# Designing a minibinder for a DRTGG domain

A binder at this site must cover exposed methionine and leucine side chains while accommodating the polar and charged groups around them. The target is a DRTGG domain-containing protein from Eubacteriales, and the binder is a helical protein of 89 residues. Nothing here rests on measurement: every structure and every effect on binding is predicted.

Target sequence: MTNLELEGLGFVPAGPVPEHEVTGGFCCDLLSWAMSRCTEGKVWFTVMGNINTVAVASLADAAAVVLCQEATWMPDALERAAQQGVALFTTDLPAYEAALVLARRLGQL

Starting binder: SREDVFRMLEKLVEAIFDEGDRELEEIVEEIEKILERMKIDDENEEKFFEKMKVLLEFLMDQLADVKNEKVEEIAEELERKLEEEKEEE

Predicted starting complex, target first:
């Protein structure tokens, strides 16, 4: 599956979605922990909607970042993501429930 | 060259580590892991230099309250080097 299918799962695009293969999910709300643990093709579920989240996702080649629990992306994060080709989404779901939606689609349940 | 950029970034990381700030030490440790991954990654030069620019910008954002002349000099030199690599295509 690719990140283009995430909207069909109920995750709302927050900007352009450059196509990327999805390899799995990743949940983390601590930036320093995510820096080396988020890897290529991950859909990253977090509540950290700032420019640093986008930088880490860009370095990791993440497939997307999904901002959970009605958190909102900062305007500078949205601009940077468009510049760096990072696909950003939002969801009202908590991270665990959002990750389960993805896991079901990936056949991991 | 890619090797020159790696070498300069490692010098910057070392200079930041010498500051002795505990919070910076954790970030430096994670950056070292990213650098090791990038050394084995077989990406084209354009993507490599874009990632290095992202990494440098991220690192300097983390250092906003740190004033160190050596750190600033190394960062400025690295910025110039990244511009040179972009122009040498």

Changes always refer to the binder, whose second and third helices face the target. Each mutant is made from, and compared with, the current lead, initially the starting design. Its changes carry forward only if it takes the lead.

1. Binder E30 touches target S32 and M35, hydrogen-bonds to target S36 and forms a salt bridge with target R37. Binder R37 bonds to the backbone of target S36. What is the predicted effect of E30A+R37A on binding? Negative, and strongly so. No reliable complex emerges, plausibly because alanine can make none of these polar links.

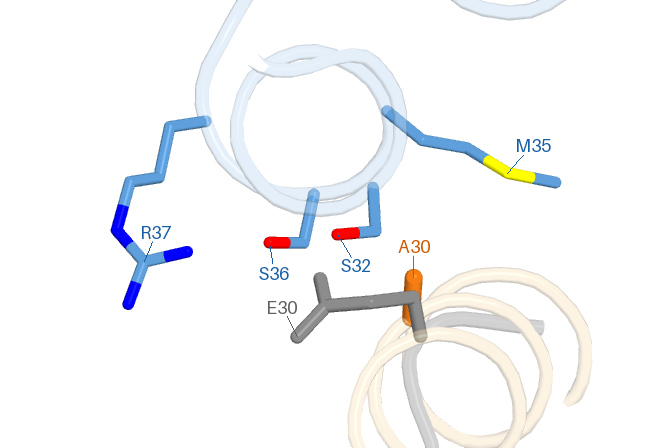
E30A is shown with the old side chain gray, the new one orange, and target S32, M35, S36 and R37 blue. Only one of the repeated predictions is pictured each time, with dashes for its possible hydrogen bonds; the text follows the consensus of the predictions, so the two can differ.

2. E30A+V54E+E57L alters E30 again, along with V54, which rests against target A55, L59 and Q84, and E57, which pairs with target R80. True or false: this mutant is predicted to bind less tightly than the current lead? True, far less tightly. A charge in a greasy spot and lost salt bridges could both contribute.

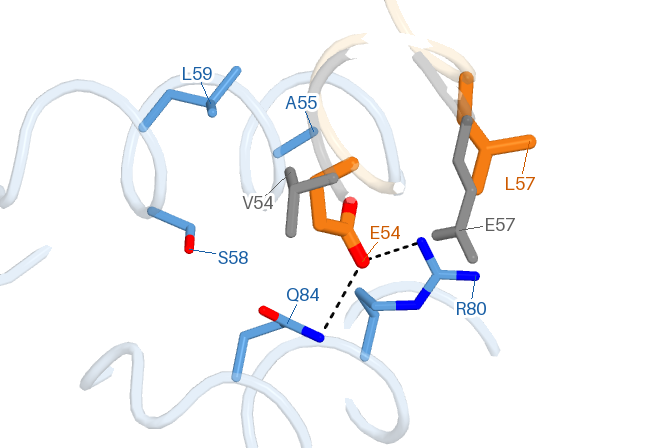
V54E and E57L appear with target A55, L59, R80 and Q84.

3. Binder K33 and R37 contact target S36, while binder K51 lies against target L59, bonds to its backbone and pairs with target D61. Does K33I+R37I+K51E improve or worsen modelled binding? It worsens it. The binder's placement becomes uncertain, and repulsion between its E51 and target D61 is one possible cause.

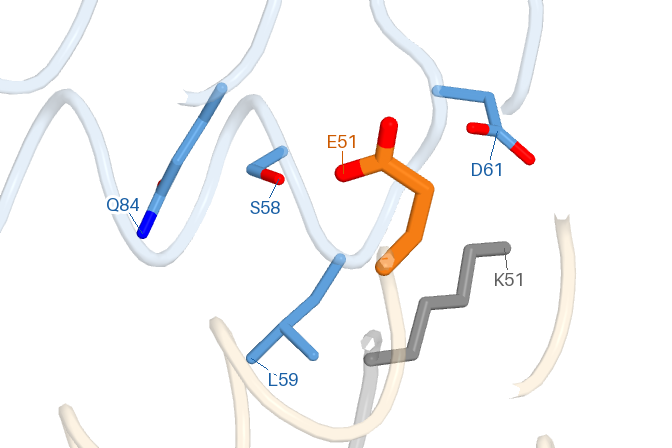
K51E is overlaid on the earlier complex beside target L59 and D61.

4. E30D+D61T shortens the glutamate that reaches target S36 and R37, and replaces binder D61, which grazes target N52. What is the expected consequence? Binding becomes weaker. With no dependable structure, neither change can be singled out.

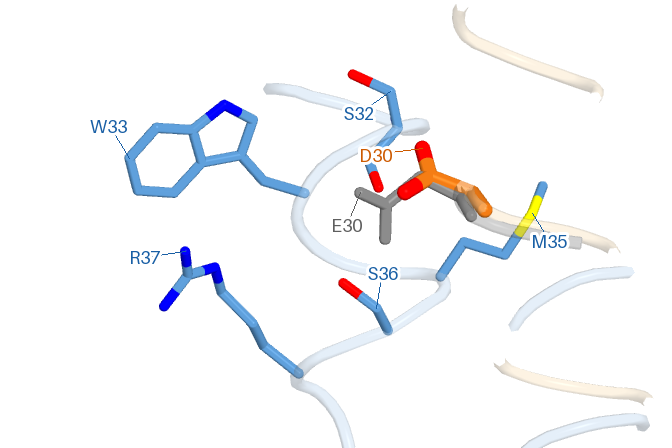
E30D is drawn with target S32, W33, M35, S36 and R37.

5. Binder I40, on the second helix, has no lasting contact with the target. What effect does I40R have on computed binding? A neutral one. Arginine finds no steady partner either, which probably explains the result, and the change is not kept.

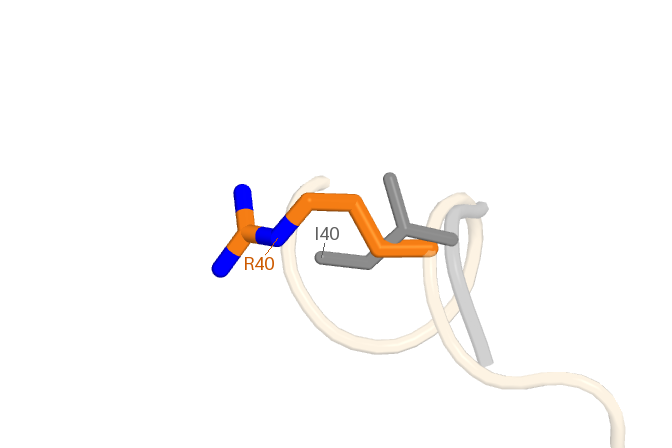
I40R is shown with no target residue near enough to draw.

6. E30A alone trims the side chain that meets target S32, M35, S36 and R37. True or false: predicted binding is looser than the current lead's? True. The complex is no longer well defined, suggesting that some of this position's packing or polar contacts help to seat the binder.

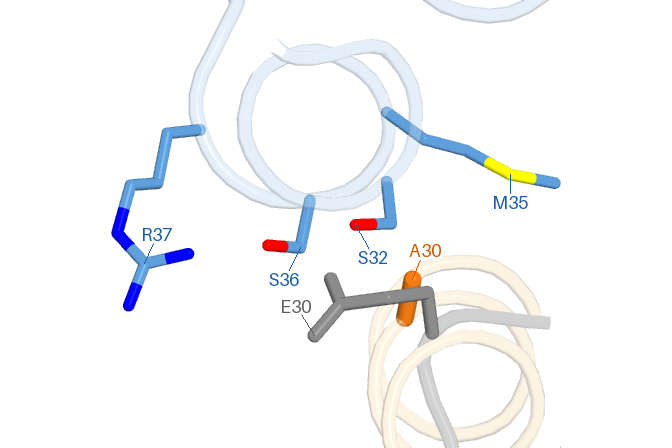
E30A appears beside target S32, M35, S36 and R37.

7. K51M replaces the lysine that contacts target L59 and D61. Is that expected to improve or worsen binding? To worsen it. Methionine is similarly long but cannot form a salt bridge or donate a hydrogen bond, so lysine's charged tip seems to matter.

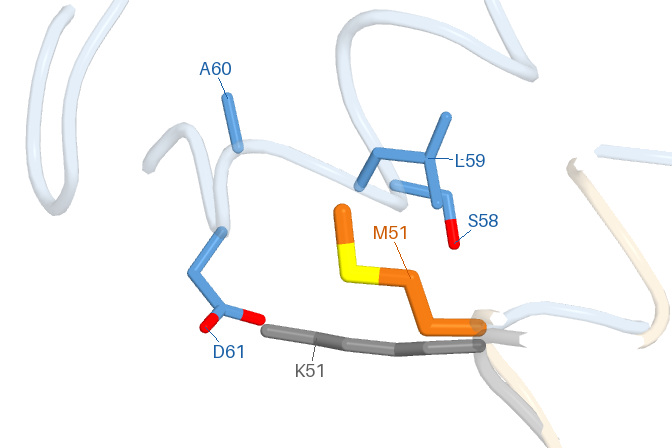
K51M is superimposed on the earlier complex near target S58, L59, A60 and D61.

8. Binder E26 and E30 both meet target S32, while binder K47 and K51 pair with target D61. What does E26A+E30Y+K47Y+K51F do to predicted binding? It becomes much weaker. No trustworthy arrangement is found, perhaps because polar links disappear from both ends of the site.

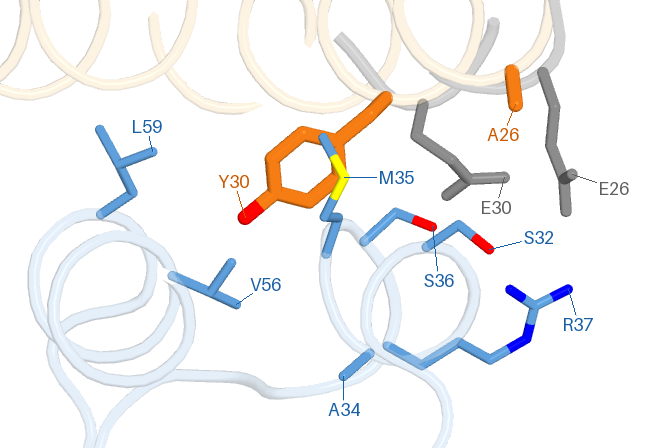
E30Y and E26A are laid over the earlier complex, with target S32, M35, S36 and R37 among the residues drawn.

9. E26S+K33Y+R37Y+V54T alters the binder's contacts with target S32 (from E26), target S36 (from K33 and R37) and target A55, L59 and Q84 (from V54). True or false: the mutant is modelled to bind less tightly? True, by a wide margin. Two tyrosines may crowd target S36, but no reliable contacts are available to test that idea.

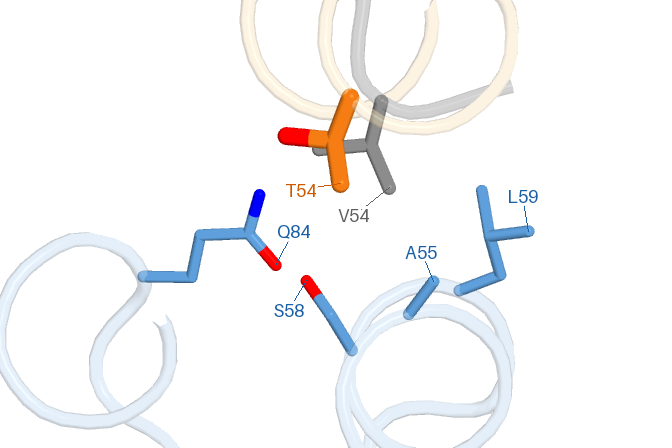
V54T is placed on the earlier complex beside target A55, S58, L59 and Q84.

10. K51Y puts an aromatic ring where lysine meets target L59 and D61. Does computed binding improve or worsen? It worsens. As with methionine, the likely cost is the missing positive charge beside target D61.

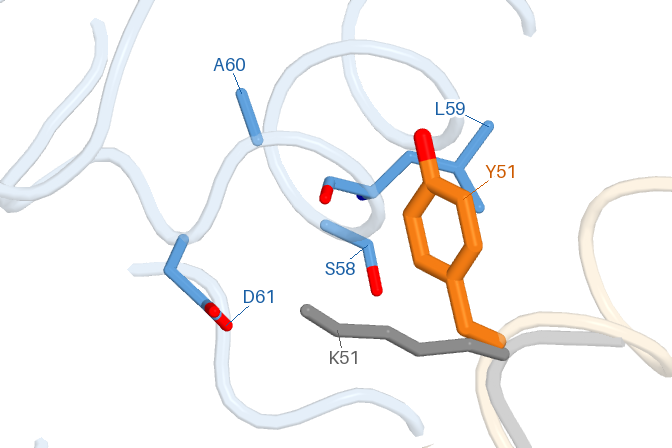
K51Y is overlaid on the earlier complex with target S58, L59, A60 and D61.

11. Binder I34 touches target M35, binder V54 sits against target A55, L59 and Q84, and binder Q62 hydrogen-bonds to target N52. What follows from I34L+V54Y+Q62L? Predicted binding becomes far weaker. Tyrosine may be too large for position 54, although its effect is not isolated.

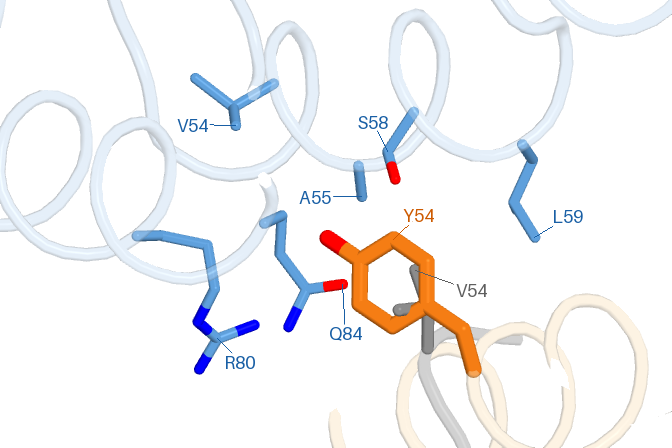
Binder V54Y appears with target A55, S58, L59, R80 and Q84.

12. Binder E30 and R37 bond to target S36, binder L55 leans on target L59, and binder D61 brushes target N52. What is the modelled effect of E30D+R37S+L55P+D61F on binding? Strongly negative. Among several possible causes, proline may distort the third helix.

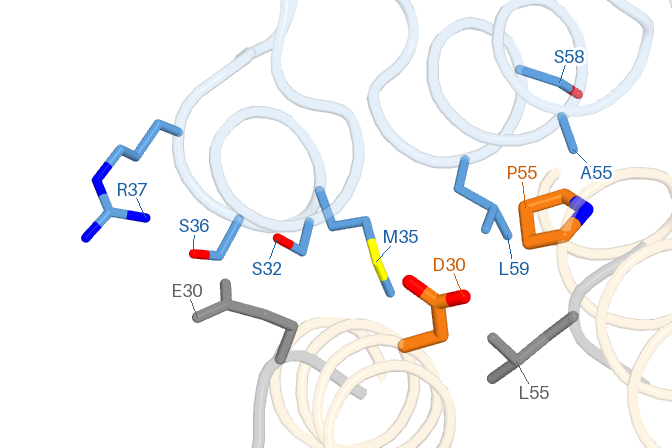
E30D and L55P are superimposed on the earlier complex with target residues including M35, S36, R37 and L59.

13. I34Y+D61S+E79K changes I34, against target M35, binder D61, at the edge of target N52, and E79, on the fourth helix with no steady target contact. True or false: predicted binding is less tight? False; it is tighter, and this mutant becomes the current lead. Binder Y34 spans target M35 and L59 and hydrogen-bonds to the latter's backbone, while binder S61 bonds to target N52. Binder F58 also gains contact with target V56. Either new hydrogen bond, or the wider packing, could explain the gain.

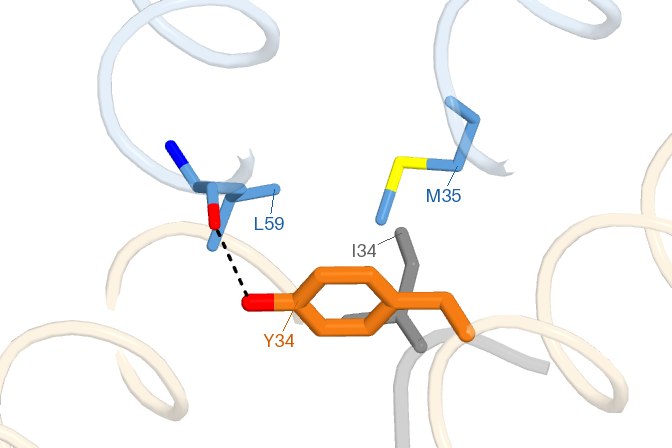
I34Y is shown with target M35 and L59.

14. Binder K33 lies against target S36, and binder Y34 bridges target M35 and L59. Does K33Y+Y34S help or harm expected binding? It harms it greatly. The binder has no settled placement, and serine is probably too short to do tyrosine's job, though K33Y may share the blame.

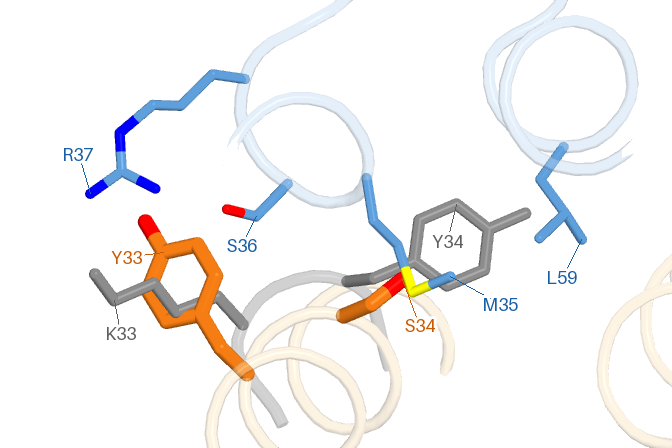
Y34S and K33Y appear with target M35, S36, R37 and L59.

15. Binder K47, in a loop, pairs with target D61, and binder V54 touches target A55 and L59. What consequence does K47R+V54T have? Predicted binding becomes stronger, and both changes join the current lead. Binder R47 keeps the salt bridge and adds a bond to the backbone of target S58. Binder T54, about valine's size, keeps the packing and bonds to target Q84. Either may help, and V54T now looks a less likely culprit in mutant 9.

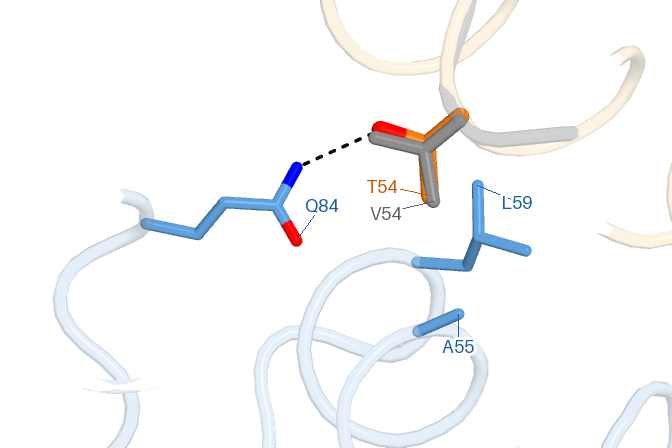
V54T is drawn beside target A55, L59 and Q84.

16. Binder I27, on the second helix, only skims target S32. What is the computed effect of I27L on binding? Positive, so it enters the current lead. Leucine makes equally faint contact, but binder I31 now meets target M35 as binder L55 loses it, and binder R37 bonds to the backbone of target C38. The benefit seems indirect, perhaps from a small shift of the helix.

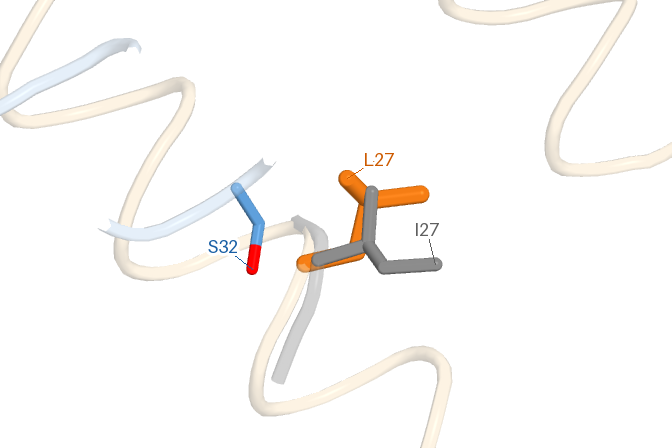
I27L appears next to target S32.

17. Binder I31 touches target M35, binder E43 sits near the like-charged target D61, and binder L55 meets target L59. Binder F58 covers target L31, M35, N52 and V56. True or false: I31V+E43M+L55F+F58L is predicted to loosen binding? True, severely. Binder V31 hardly reaches target M35, binder L58 misses target L31, and binder Y34 loses both target M35 and its backbone bond. Poorer packing appears to outweigh any relief from charge repulsion.

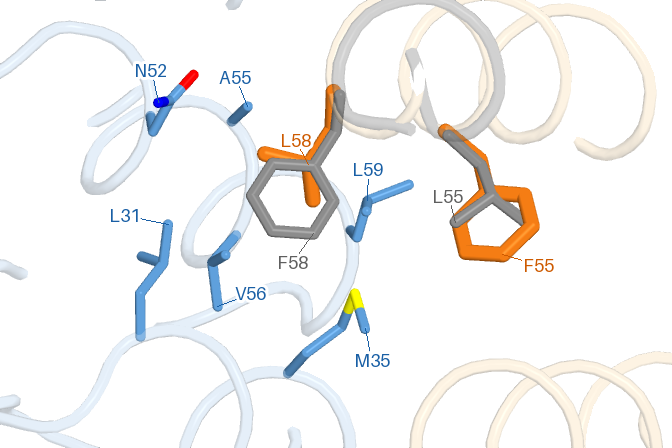
F58L and L55F are shown with target L31, M35, N52, A55, V56 and L59.

18. In the current lead, E30 touches target S32 and W33, bonds to target S36 and pairs with target R37. Binder D42, A64 and K86 make no steady target contact. Does E30N+D42M+A64K+K86R improve or worsen modelled binding? It improves it, giving a new current lead. Binder N30 hydrogen-bonds to target S36 and the backbone of target S32, and binder L55 regains target M35. The salt bridge thus seems dispensable when hydrogen bonds replace it. The other three new residues stay off the target but may contribute indirectly.

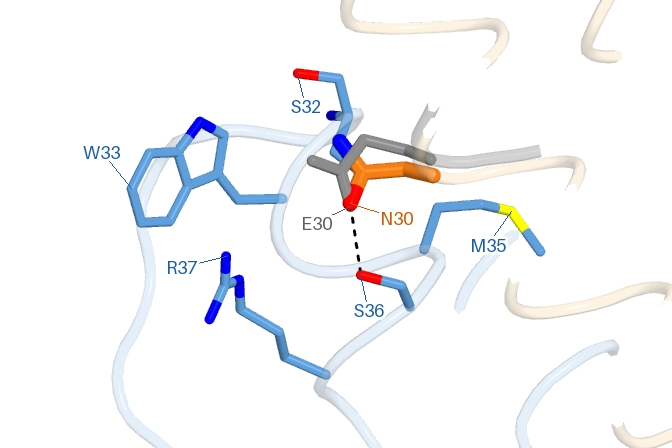
E30N is drawn with target S32, W33, M35, S36 and R37.

19. Binder R47 bonds to target S58 and pairs with target D61, while binder S61 bonds to target N52. What does R47K+S61H mean for predicted binding? It becomes weaker, and the current lead stands. Binder H61 retains the bond to target N52, but K47 has no steady target partner, making the loss of arginine the likelier cause.

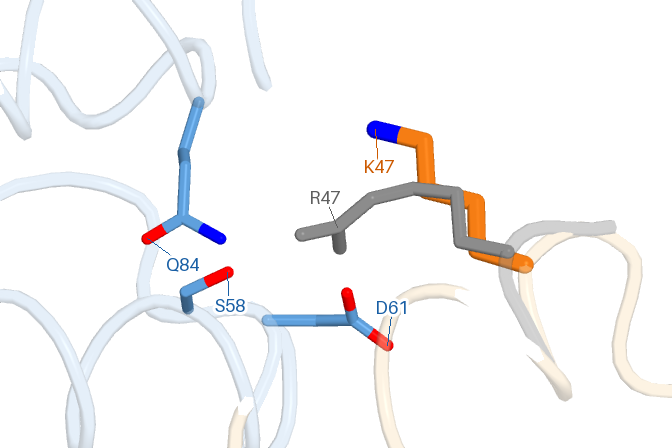
R47K appears with target S58, D61 and Q84.

The best design overall is mutant 18, which is predicted to bind far better than the start. It carries I27L+E30N+I34Y+D42M+K47R+V54T+D61S+A64K+E79K+K86R.

Final binder: SREDVFRMLEKLVEAIFDEGDRELEELVENIEKYLERMKIDMENEERFFEKMKTLLEFLMSQLKDVKNEKVEEIAEELKRKLEEEREEE

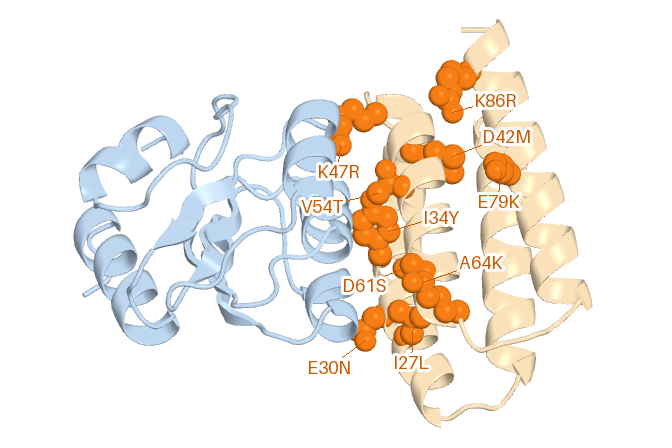
The final complex shows the target in pale blue and the binder in pale orange, with side chains that differ from the start as orange spheres.

The predictions favor a binder that covers target M35, L59 and their hydrophobic neighbours with I31, Y34, L55 and F58, with leucine at binder position 27 apparently helping indirectly. Around that core, they favor compact hydrogen-bonding side chains: N30 for target S32 and S36, T54 for target Q84, and S61 for target N52. Charges are matched at the rim, where binder R47 and K51 face target D61 and binder E57 faces target R80. Most of these preferences are inferred from contacts and combined changes.

The clearest things to avoid are alanine at binder position 30 and an uncharged replacement for K51. Less directly, the predictions also discourage shrinking Y34 or F58, putting bulk or charge at position 54, and placing proline in the third helix.